Q: This site on ThiS, a sulfur carrier protein from Corynebacterium, mixes greasy strand side chains with acidic groups and polar loops. How can an antibody Fv cover the former without stranding the latter away from water?

Target: MKYTLNGEPRTAAGSVTVADVLEEHTGDAAPKGVAVAVNGEVVPASDWSRVIAEGDGLDILIAVQGG

Starting Fv: VH: EVQLVESGGGLVQPGGSLRLSCAASGFTSFLYYMNWVRQAPGKGLEWVGEIRGEFAGGTTHYAESVKGRFTISRDDSKNSLYLQMNSLKTEDTAVYYCARGMFYFPSPGHFTYTFDPWGQGTTVTVSS VL: DIVMTQTPLSLSVTPGQPASISCKSSQSLLSSKGYTGLNWVLQKPGQSPQRLIYEVSNRFSGVPDRFSGSGSGTDFTLKISRVEAEDVGVYYCMQVLELPTFGQGTKLEIK

In silico complex, binder last:
Amino acid sequence: MKYTLNGEPRTAAGSVTVADVLEEHTGDAAPKGVAVAVNGEVVPASDWSRVIAEGDGLDILIAVQGG
Amino acid sequence: EVQLVESGGGLVQPGGSLRLSCAASGFTSFLYYMNWVRQAPGKGLEWVGEIRGEFAGGTTHYAESVKGRFTISRDDSKNSLYLQMNSLKTEDTAVYYCARGMFYFPSPGHFTYTFDPWGQGTTVTVSS
Amino acid sequence: DIVMTQTPLSLSVTPGQPASISCKSSQSLLSSKGYTGLNWVLQKPGQSPQRLIYEVSNRFSGVPDRFSGSGSGTDFTLKISRVEAEDVGVYYCMQVLELPTFGQGTKLEIK
């Protein structure tokens, strides 16, 4: 299935959740210092078990200024 | 479609002030880092400043050449970004672009940052 | 500020021939977290700038594979294996290790 991550096309072999994508790209399924939007709408951390649908636009937004 | 449109450019005398606007559509701009970049006639790109996303504290940062004279702000209700330019100098003459900052992940745990999209620019001329 | 220096500033290339652009930074662009904060940006004639390559060598979607980036530390290179007419424009390296700065730009023309 196909989706975008921060504007770049991605392909997953099967069903993936927001948490799966976060783990793949940040190393943590529940990373701190990030927010997530799907199709322009914020998805709170309590809903990161949400399955990514074909054609979804996922944005990982940097929430922490770790200076 | 994700789009940025700048406006407010014009002719102004040295020492004057001008406020540029950048209207965002297709995304919620206060969630993202937003930037101003300028290009003097016949010259290269120069980063002017940023306002960070809401979840990164919404702080502003500026190039040394404009610090103390330029101020970036935004109006979340209008999904718009502003550049207030005071004490303008002839060397501030340029096309001014707004650009959305976006993070990219080339490998796990690694990220980088670039600008996408860019607006079409608005021209500021500082001349007597 | 990190100073970015590009060479050459202008390049005229016969179609189908390779092109190479050098970018040098005043300090290492390798972050303490192991990523390198070097991107390439293209501005085609009469257009706004557009993204081309991120983190040294990664092409954005839609960028042809004739574009390649390489380098590390302070020395970076953008190569076009076979220049086409649509490749004309000004190429900028940009560091994002800290507050962004651009190289002076390299103007690519077809002769």

A: All structures and binding effects here are predicted by computation, not measured. Binder residues are marked VH or VL, and unmarked ones belong to ThiS. Numbering runs sequentially along each chain.

Q: VH Phe105 rests against His25 and Ile60, while VL Ser61 meets Glu8 and Pro9. Can histidine in place of VH Phe105, with lysine in place of VL Ser61, be regarded as beneficial?

A: No, the pair is predicted to be highly detrimental. No reliable pose emerges to show why.

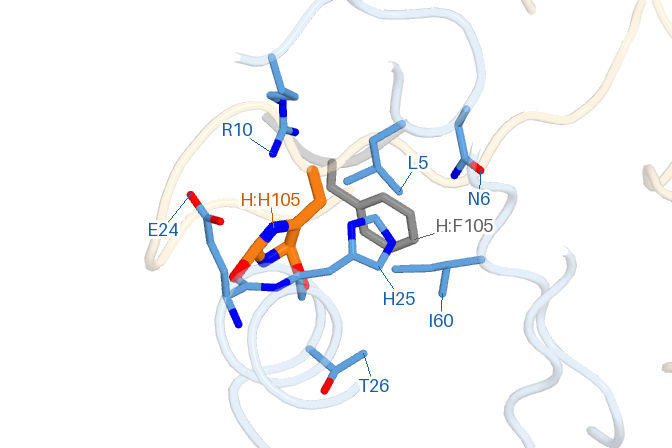
Histidine in place of VH Phe105 near His25 and Ile60, with the old side chain gray, the new orange and the target blue. These views use one predicted model apiece and draw its polar contacts as dashes; the text follows the consensus of the predictions, so the two can differ.

Q: VH Phe103 touches Ile62 and makes a backbone hydrogen bond with Asn6. Is a mutant with leucine in its place worth synthesizing for tighter binding?

A: Likely so: predicted binding improves, and this becomes the working design. Leucine keeps both contacts and adds Leu61. The pose shifts and VH Tyr33 bonds to Val64's backbone, which may contribute.

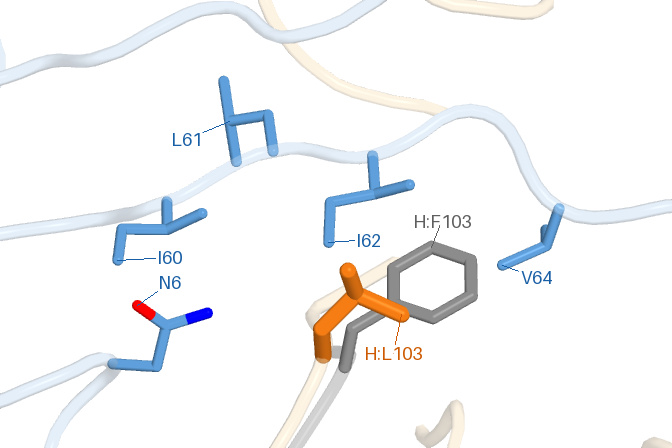
Leucine in place of VH Phe103, near Asn6, Leu61 and Ile62.

Q: VH Phe27 grazes Gly40, while VH Tyr32 hydrogen-bonds to Asp59 and covers Leu61. Do isoleucine and aspartate in their respective places undermine the working design?

A: Yes, severely, in the prediction, leaving no trustworthy pose. Aspartate may repel Asp59, though neither edit is isolated.

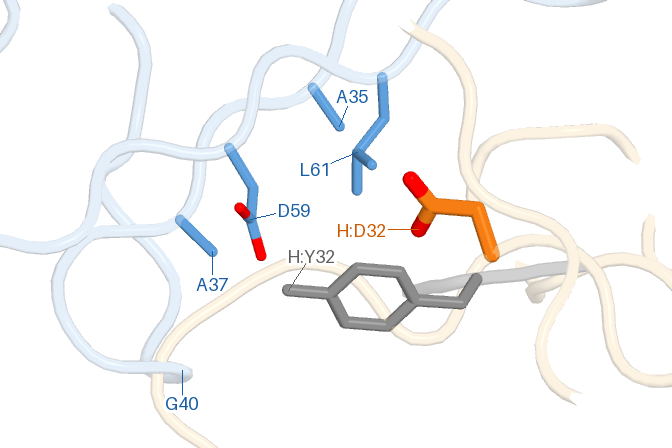
Aspartate in place of VH Tyr32, overlaid on the earlier pose near Asp59 and Leu61.

Q: With histidine in place of VH Met102, which lies against Asn6 and Asp59, will the mutant bind worse?

A: Yes, far worse, by prediction. Histidine keeps only Asn6, and VL Arg51 loses its salt bridge with Glu8. A rigid ring probably cannot follow methionine's flexible path.

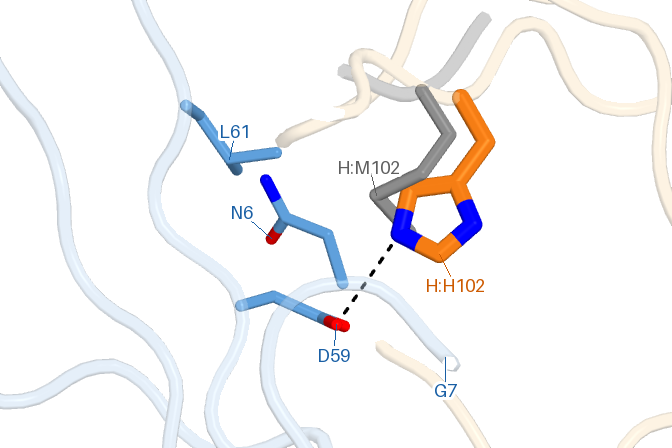
Histidine in place of VH Met102, near Asn6 and Asp59.

Q: Can histidine in place of VL Leu97, which just brushes Gln65, be considered beneficial?

A: No, it is computed to be very detrimental. Histidine finds no lasting contact, and VH Tyr33 trades Val64 for Ala63. The leucine may support neighbouring loops.

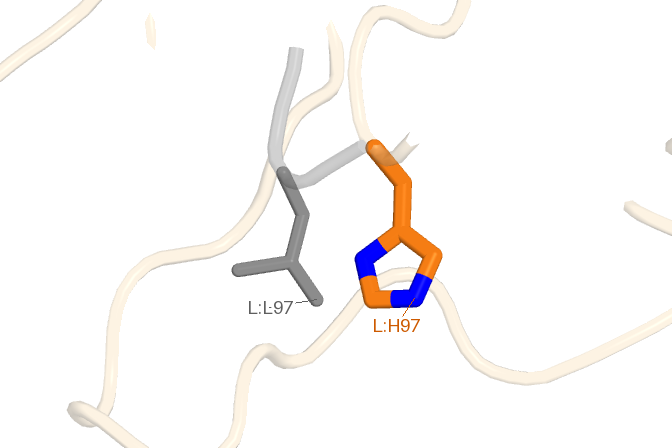
Histidine in place of VL Leu97, with no target residue close enough to draw.

Q: VH Phe105 now contacts Leu5, Asn6, Arg10, His25, Ile60 and Ile62, while VH Ser107 skims His25. Is a mutant with tyrosine and glycine in their respective places worth making?

A: No, it is expected to bind worse. In a shifted pose, tyrosine meets only His25 and Thr26, and glycine grazes Thr26. The hydroxyl may suit the greasy patch poorly, or glycine may loosen the loop.

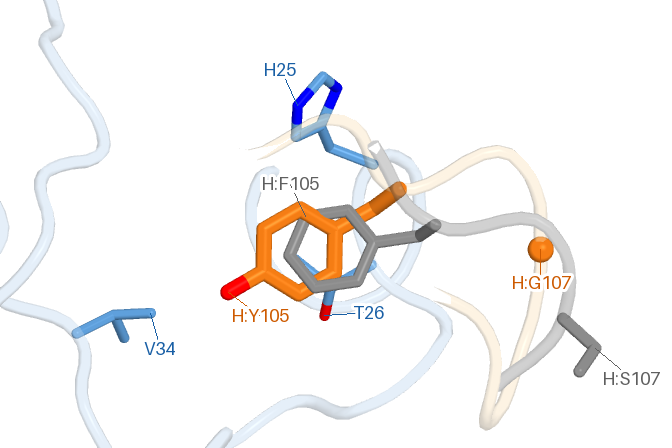
Tyrosine and glycine in place of VH Phe105 and VH Ser107, near His25 and Thr26, with the old binder overlaid on the new pose.

Q: Take phenylalanine in place of VH Leu31, which touches Val42; tyrosine in place of VL Arg59, which has no stable contact; and asparagine in place of VL Phe60, which grazes Glu8. Do they undermine the working design?

A: Yes, modelled binding weakens. The new phenylalanine spreads across Ala35, Val36, Ala37, Val42 and Leu61, while the VL positions gain nothing. These contacts don't explain the decline.

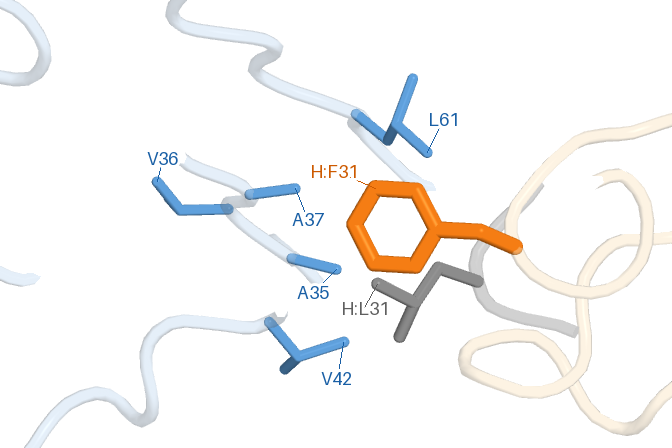
Phenylalanine in place of VH Leu31, near Ala37, Val42 and Leu61.

Q: VH Leu31 meets Val42; VH Leu103 meets Asn6, Leu61 and Ile62; VL Leu99 meets Gly66. With valine, arginine and valine in their respective places, will binding be worse?

A: Yes, it is predicted to be much worse, with no dependable pose. Arginine's charge among hydrophobic residues is a plausible but unproven cause.

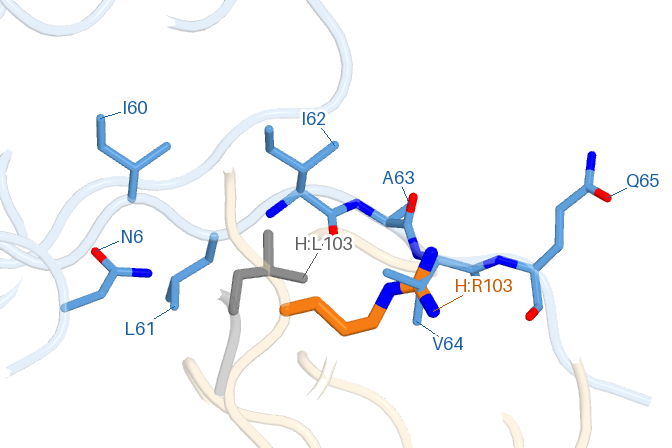
Arginine in place of VH Leu103, overlaid on the earlier pose near Leu61 and Ile62.

Q: Can proline in place of VH Leu31, beside Val42, and phenylalanine in place of VL Leu99, beside Gly66, count as beneficial?

A: No, they are modelled as detrimental. Proline keeps Val42 and adds Leu61, but phenylalanine makes no steady contact, and VL loses a salt bridge and hydrogen bond to Glu8. Those losses may outweigh the gain.

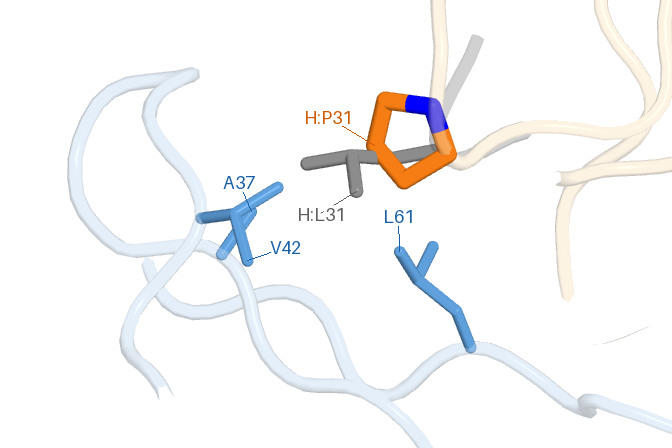
Proline in place of VH Leu31, near Val42 and Leu61.

Q: VH Phe105 sits among Leu5, Ile60 and Ile62, and VH Gly109 brushes Glu24 and His25. Is a mutant with proline and alanine in their respective places worth synthesizing?

A: No, expected binding is weaker. Neither new residue holds the target, and the pose moves. Proline presumably cannot fill the space the phenyl ring leaves.

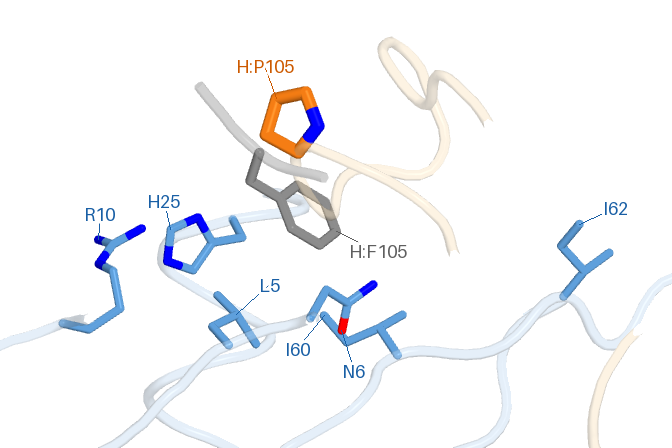
Proline in place of VH Phe105, near Leu5, Ile60 and Ile62.

Q: Does isoleucine in place of VH Tyr32, the partner of Asp59 and Leu61, undermine the working design?

A: Yes, the predicted loss is large, and no convincing pose remains. Hydrophobicity alone seems unable to replace tyrosine's ring and hydrogen-bonding hydroxyl.

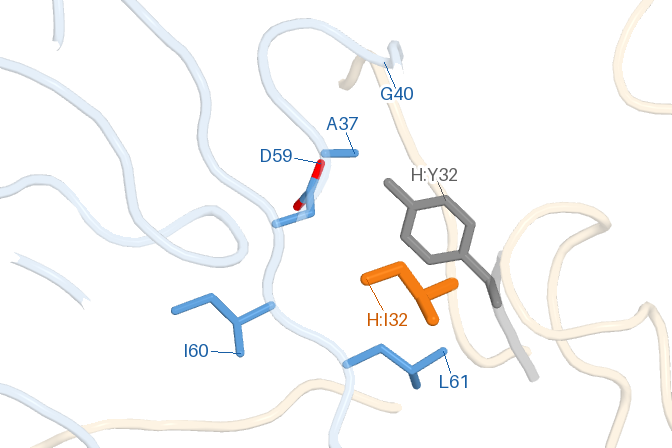
Isoleucine in place of VH Tyr32, overlaid on the earlier pose near Asp59 and Leu61.

Q: With only phenylalanine in place of VH Leu31, next to Val42, is the mutant going to bind worse?

A: Yes, computed binding is worse. The ring again spreads from Ala35 to Leu61, but VH Leu103 loses Asn6 and Leu61. Bulk here may displace more useful contacts.

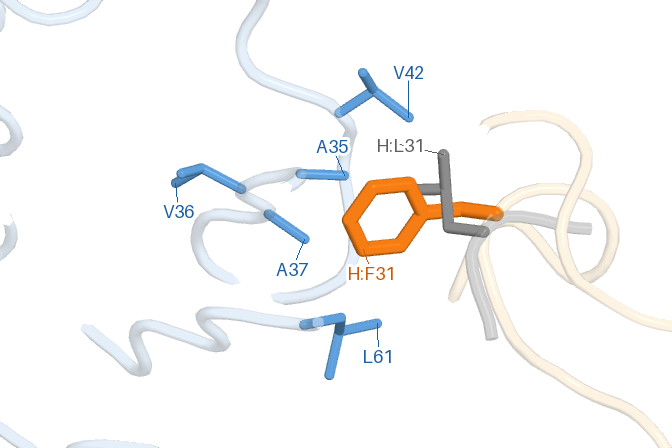
Phenylalanine in place of VH Leu31, near Ala35, Val42 and Leu61.

Q: VH Arg52 skims the tail from Val64 to Gly67, and VH Leu103 holds Asn6, Leu61 and Ile62. Can glutamate and phenylalanine in their respective places be regarded as beneficial?

A: Yes, they are predicted to be, and both enter the working design. Glutamate only grazes Val64 and Gly66, while phenylalanine keeps leucine's contacts and adds Val64. Since leucine fares better alongside VH Arg52, the preference may depend on context, or glutamate may supply the gain.

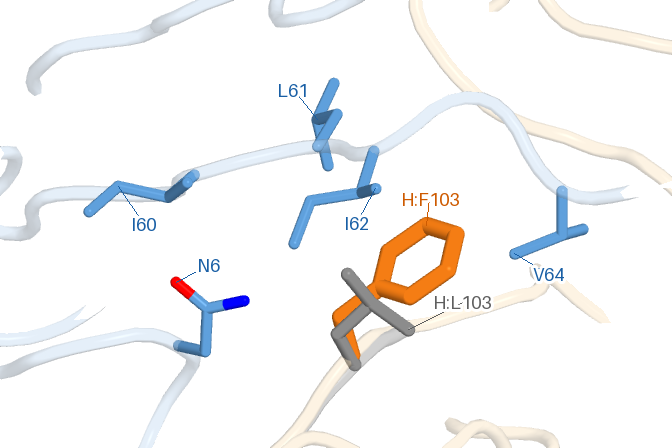
Phenylalanine in place of VH Leu103, near Leu61, Ile62 and Val64.

Q: Consider tyrosine in place of VH Glu52, by the tail; aspartate in place of VH Gly109, now backbone-bonded to His25; and lysine in place of VL Phe60, near Glu8. Is that mutant worth making?

A: No, it is expected to bind far worse. Without a credible pose, the cause stays unclear.

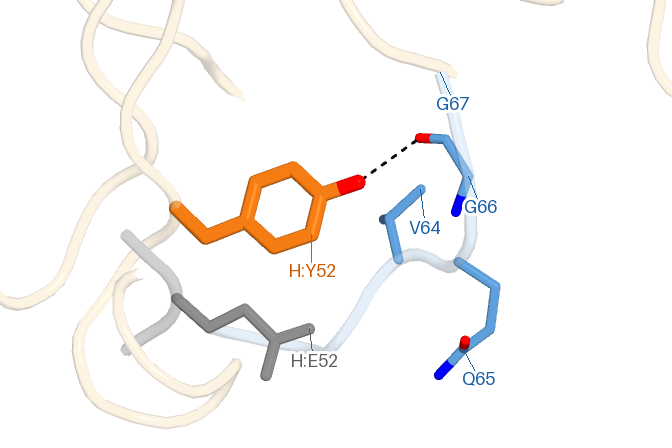
Tyrosine in place of VH Glu52, near Val64 through Gly67.

Q: VH Met102 touches Asn6 and Asp59, VH Phe105 covers the Ile60 patch, and VL Phe60 grazes Glu8. Do serine, tyrosine and histidine in their respective places undermine the working design?

A: Yes, greatly, according to the prediction, and the pose is uncertain. Making two packing residues more polar may be responsible.

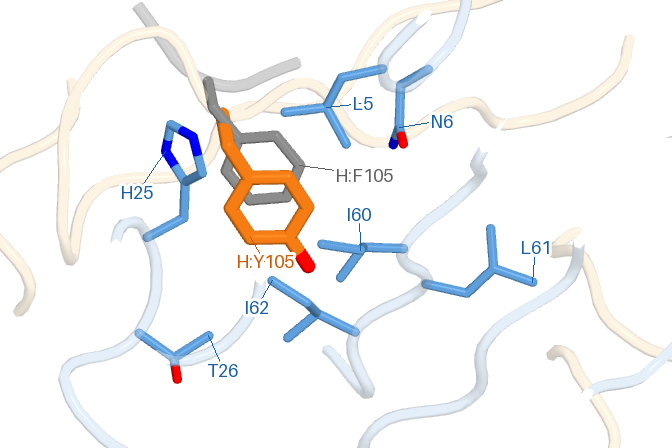
Tyrosine in place of VH Phe105, overlaid on the earlier pose near Leu5, His25 and Ile60.

Q: With isoleucine in place of VH Met102, against Asn6 and Asp59, and tyrosine in place of VH Phe111, against Ile62, will binding be worse?

A: Yes, far worse, as modelled. Tyrosine retains Ile62, but isoleucine loses Asp59 and VH Tyr33 releases Val64, suggesting disturbed packing.

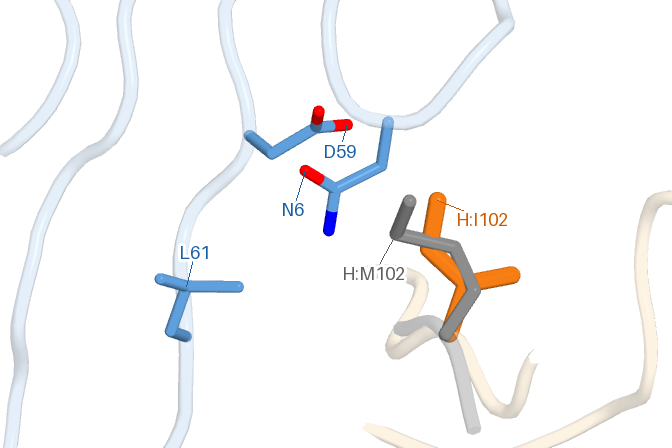
Isoleucine in place of VH Met102, near Asn6, Asp59 and Leu61.

Q: Can isoleucine in place of VH Met102, at that same contact, be beneficial alone?

A: No, it suffices for a large predicted loss. Like histidine, it keeps Asn6 but misses Asp59, so methionine's unbranched reach probably matters.

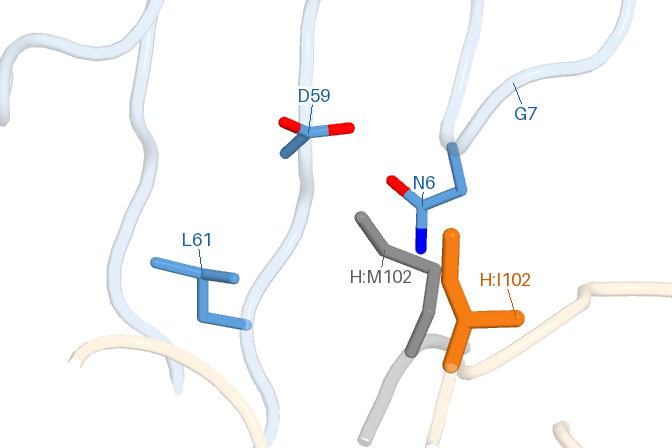
Isoleucine in place of VH Met102, near Asn6, Gly7 and Asp59.

Q: VH Leu31 touches Val42, VH Phe111 touches Ile62, and VL Leu99 now touches Gly67. Is a mutant with alanine, tyrosine and phenylalanine in their respective places worth synthesizing?

A: Yes, likely: computed binding improves, and all three edits are kept. Alanine only brushes Val42 and Leu61, tyrosine covers Ile62 and Val64, and phenylalanine meets Gly66. Less crowding or better tail packing may help, but no edit earns sole credit.

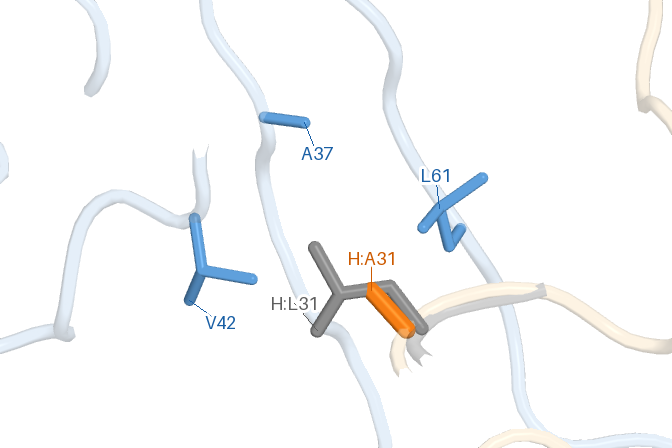
Alanine in place of VH Leu31, near Ala37, Val42 and Leu61.

Q: Which design comes out best overall?

A: That mutant, which differs from the start by VH Ala31, VH Glu52, VH Tyr111 and VL Phe99. It is predicted to bind far better than the start, with moderate confidence in its interface.

Its sequence: VH: EVQLVESGGGLVQPGGSLRLSCAASGFTSFAYYMNWVRQAPGKGLEWVGEIEGEFAGGTTHYAESVKGRFTISRDDSKNSLYLQMNSLKTEDTAVYYCARGMFYFPSPGHYTYTFDPWGQGTTVTVSS VL: DIVMTQTPLSLSVTPGQPASISCKSSQSLLSSKGYTGLNWVLQKPGQSPQRLIYEVSNRFSGVPDRFSGSGSGTDFTLKISRVEAEDVGVYYCMQVLEFPTFGQGTKLEIK

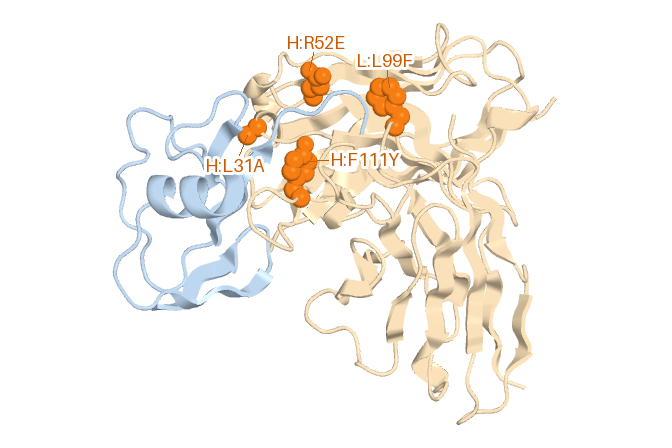
The final complex, with ThiS pale blue, the binder pale orange and side chains differing from the start as orange spheres.

Q: What does this target want from a binder?

A: The predictions favor hydrophobic cover from Ile60 to Val64, supplied by VH Phe55, VH Phe105, phenylalanine or leucine at VH 103, and an aromatic ring at VH 111. They favor flexible VH Met102 across Asn6 and Asp59, along with matched polar partners: VH Tyr32 for Asp59, VH Tyr33 for Val64's backbone, and VL Arg51 for Glu8.

They disfavor phenylalanine at VH 31, isoleucine at VH 32, histidine or isoleucine at VH 102, and histidine at VL 97. Replacing VH Phe105 also looks risky, although that evidence comes only from combined edits.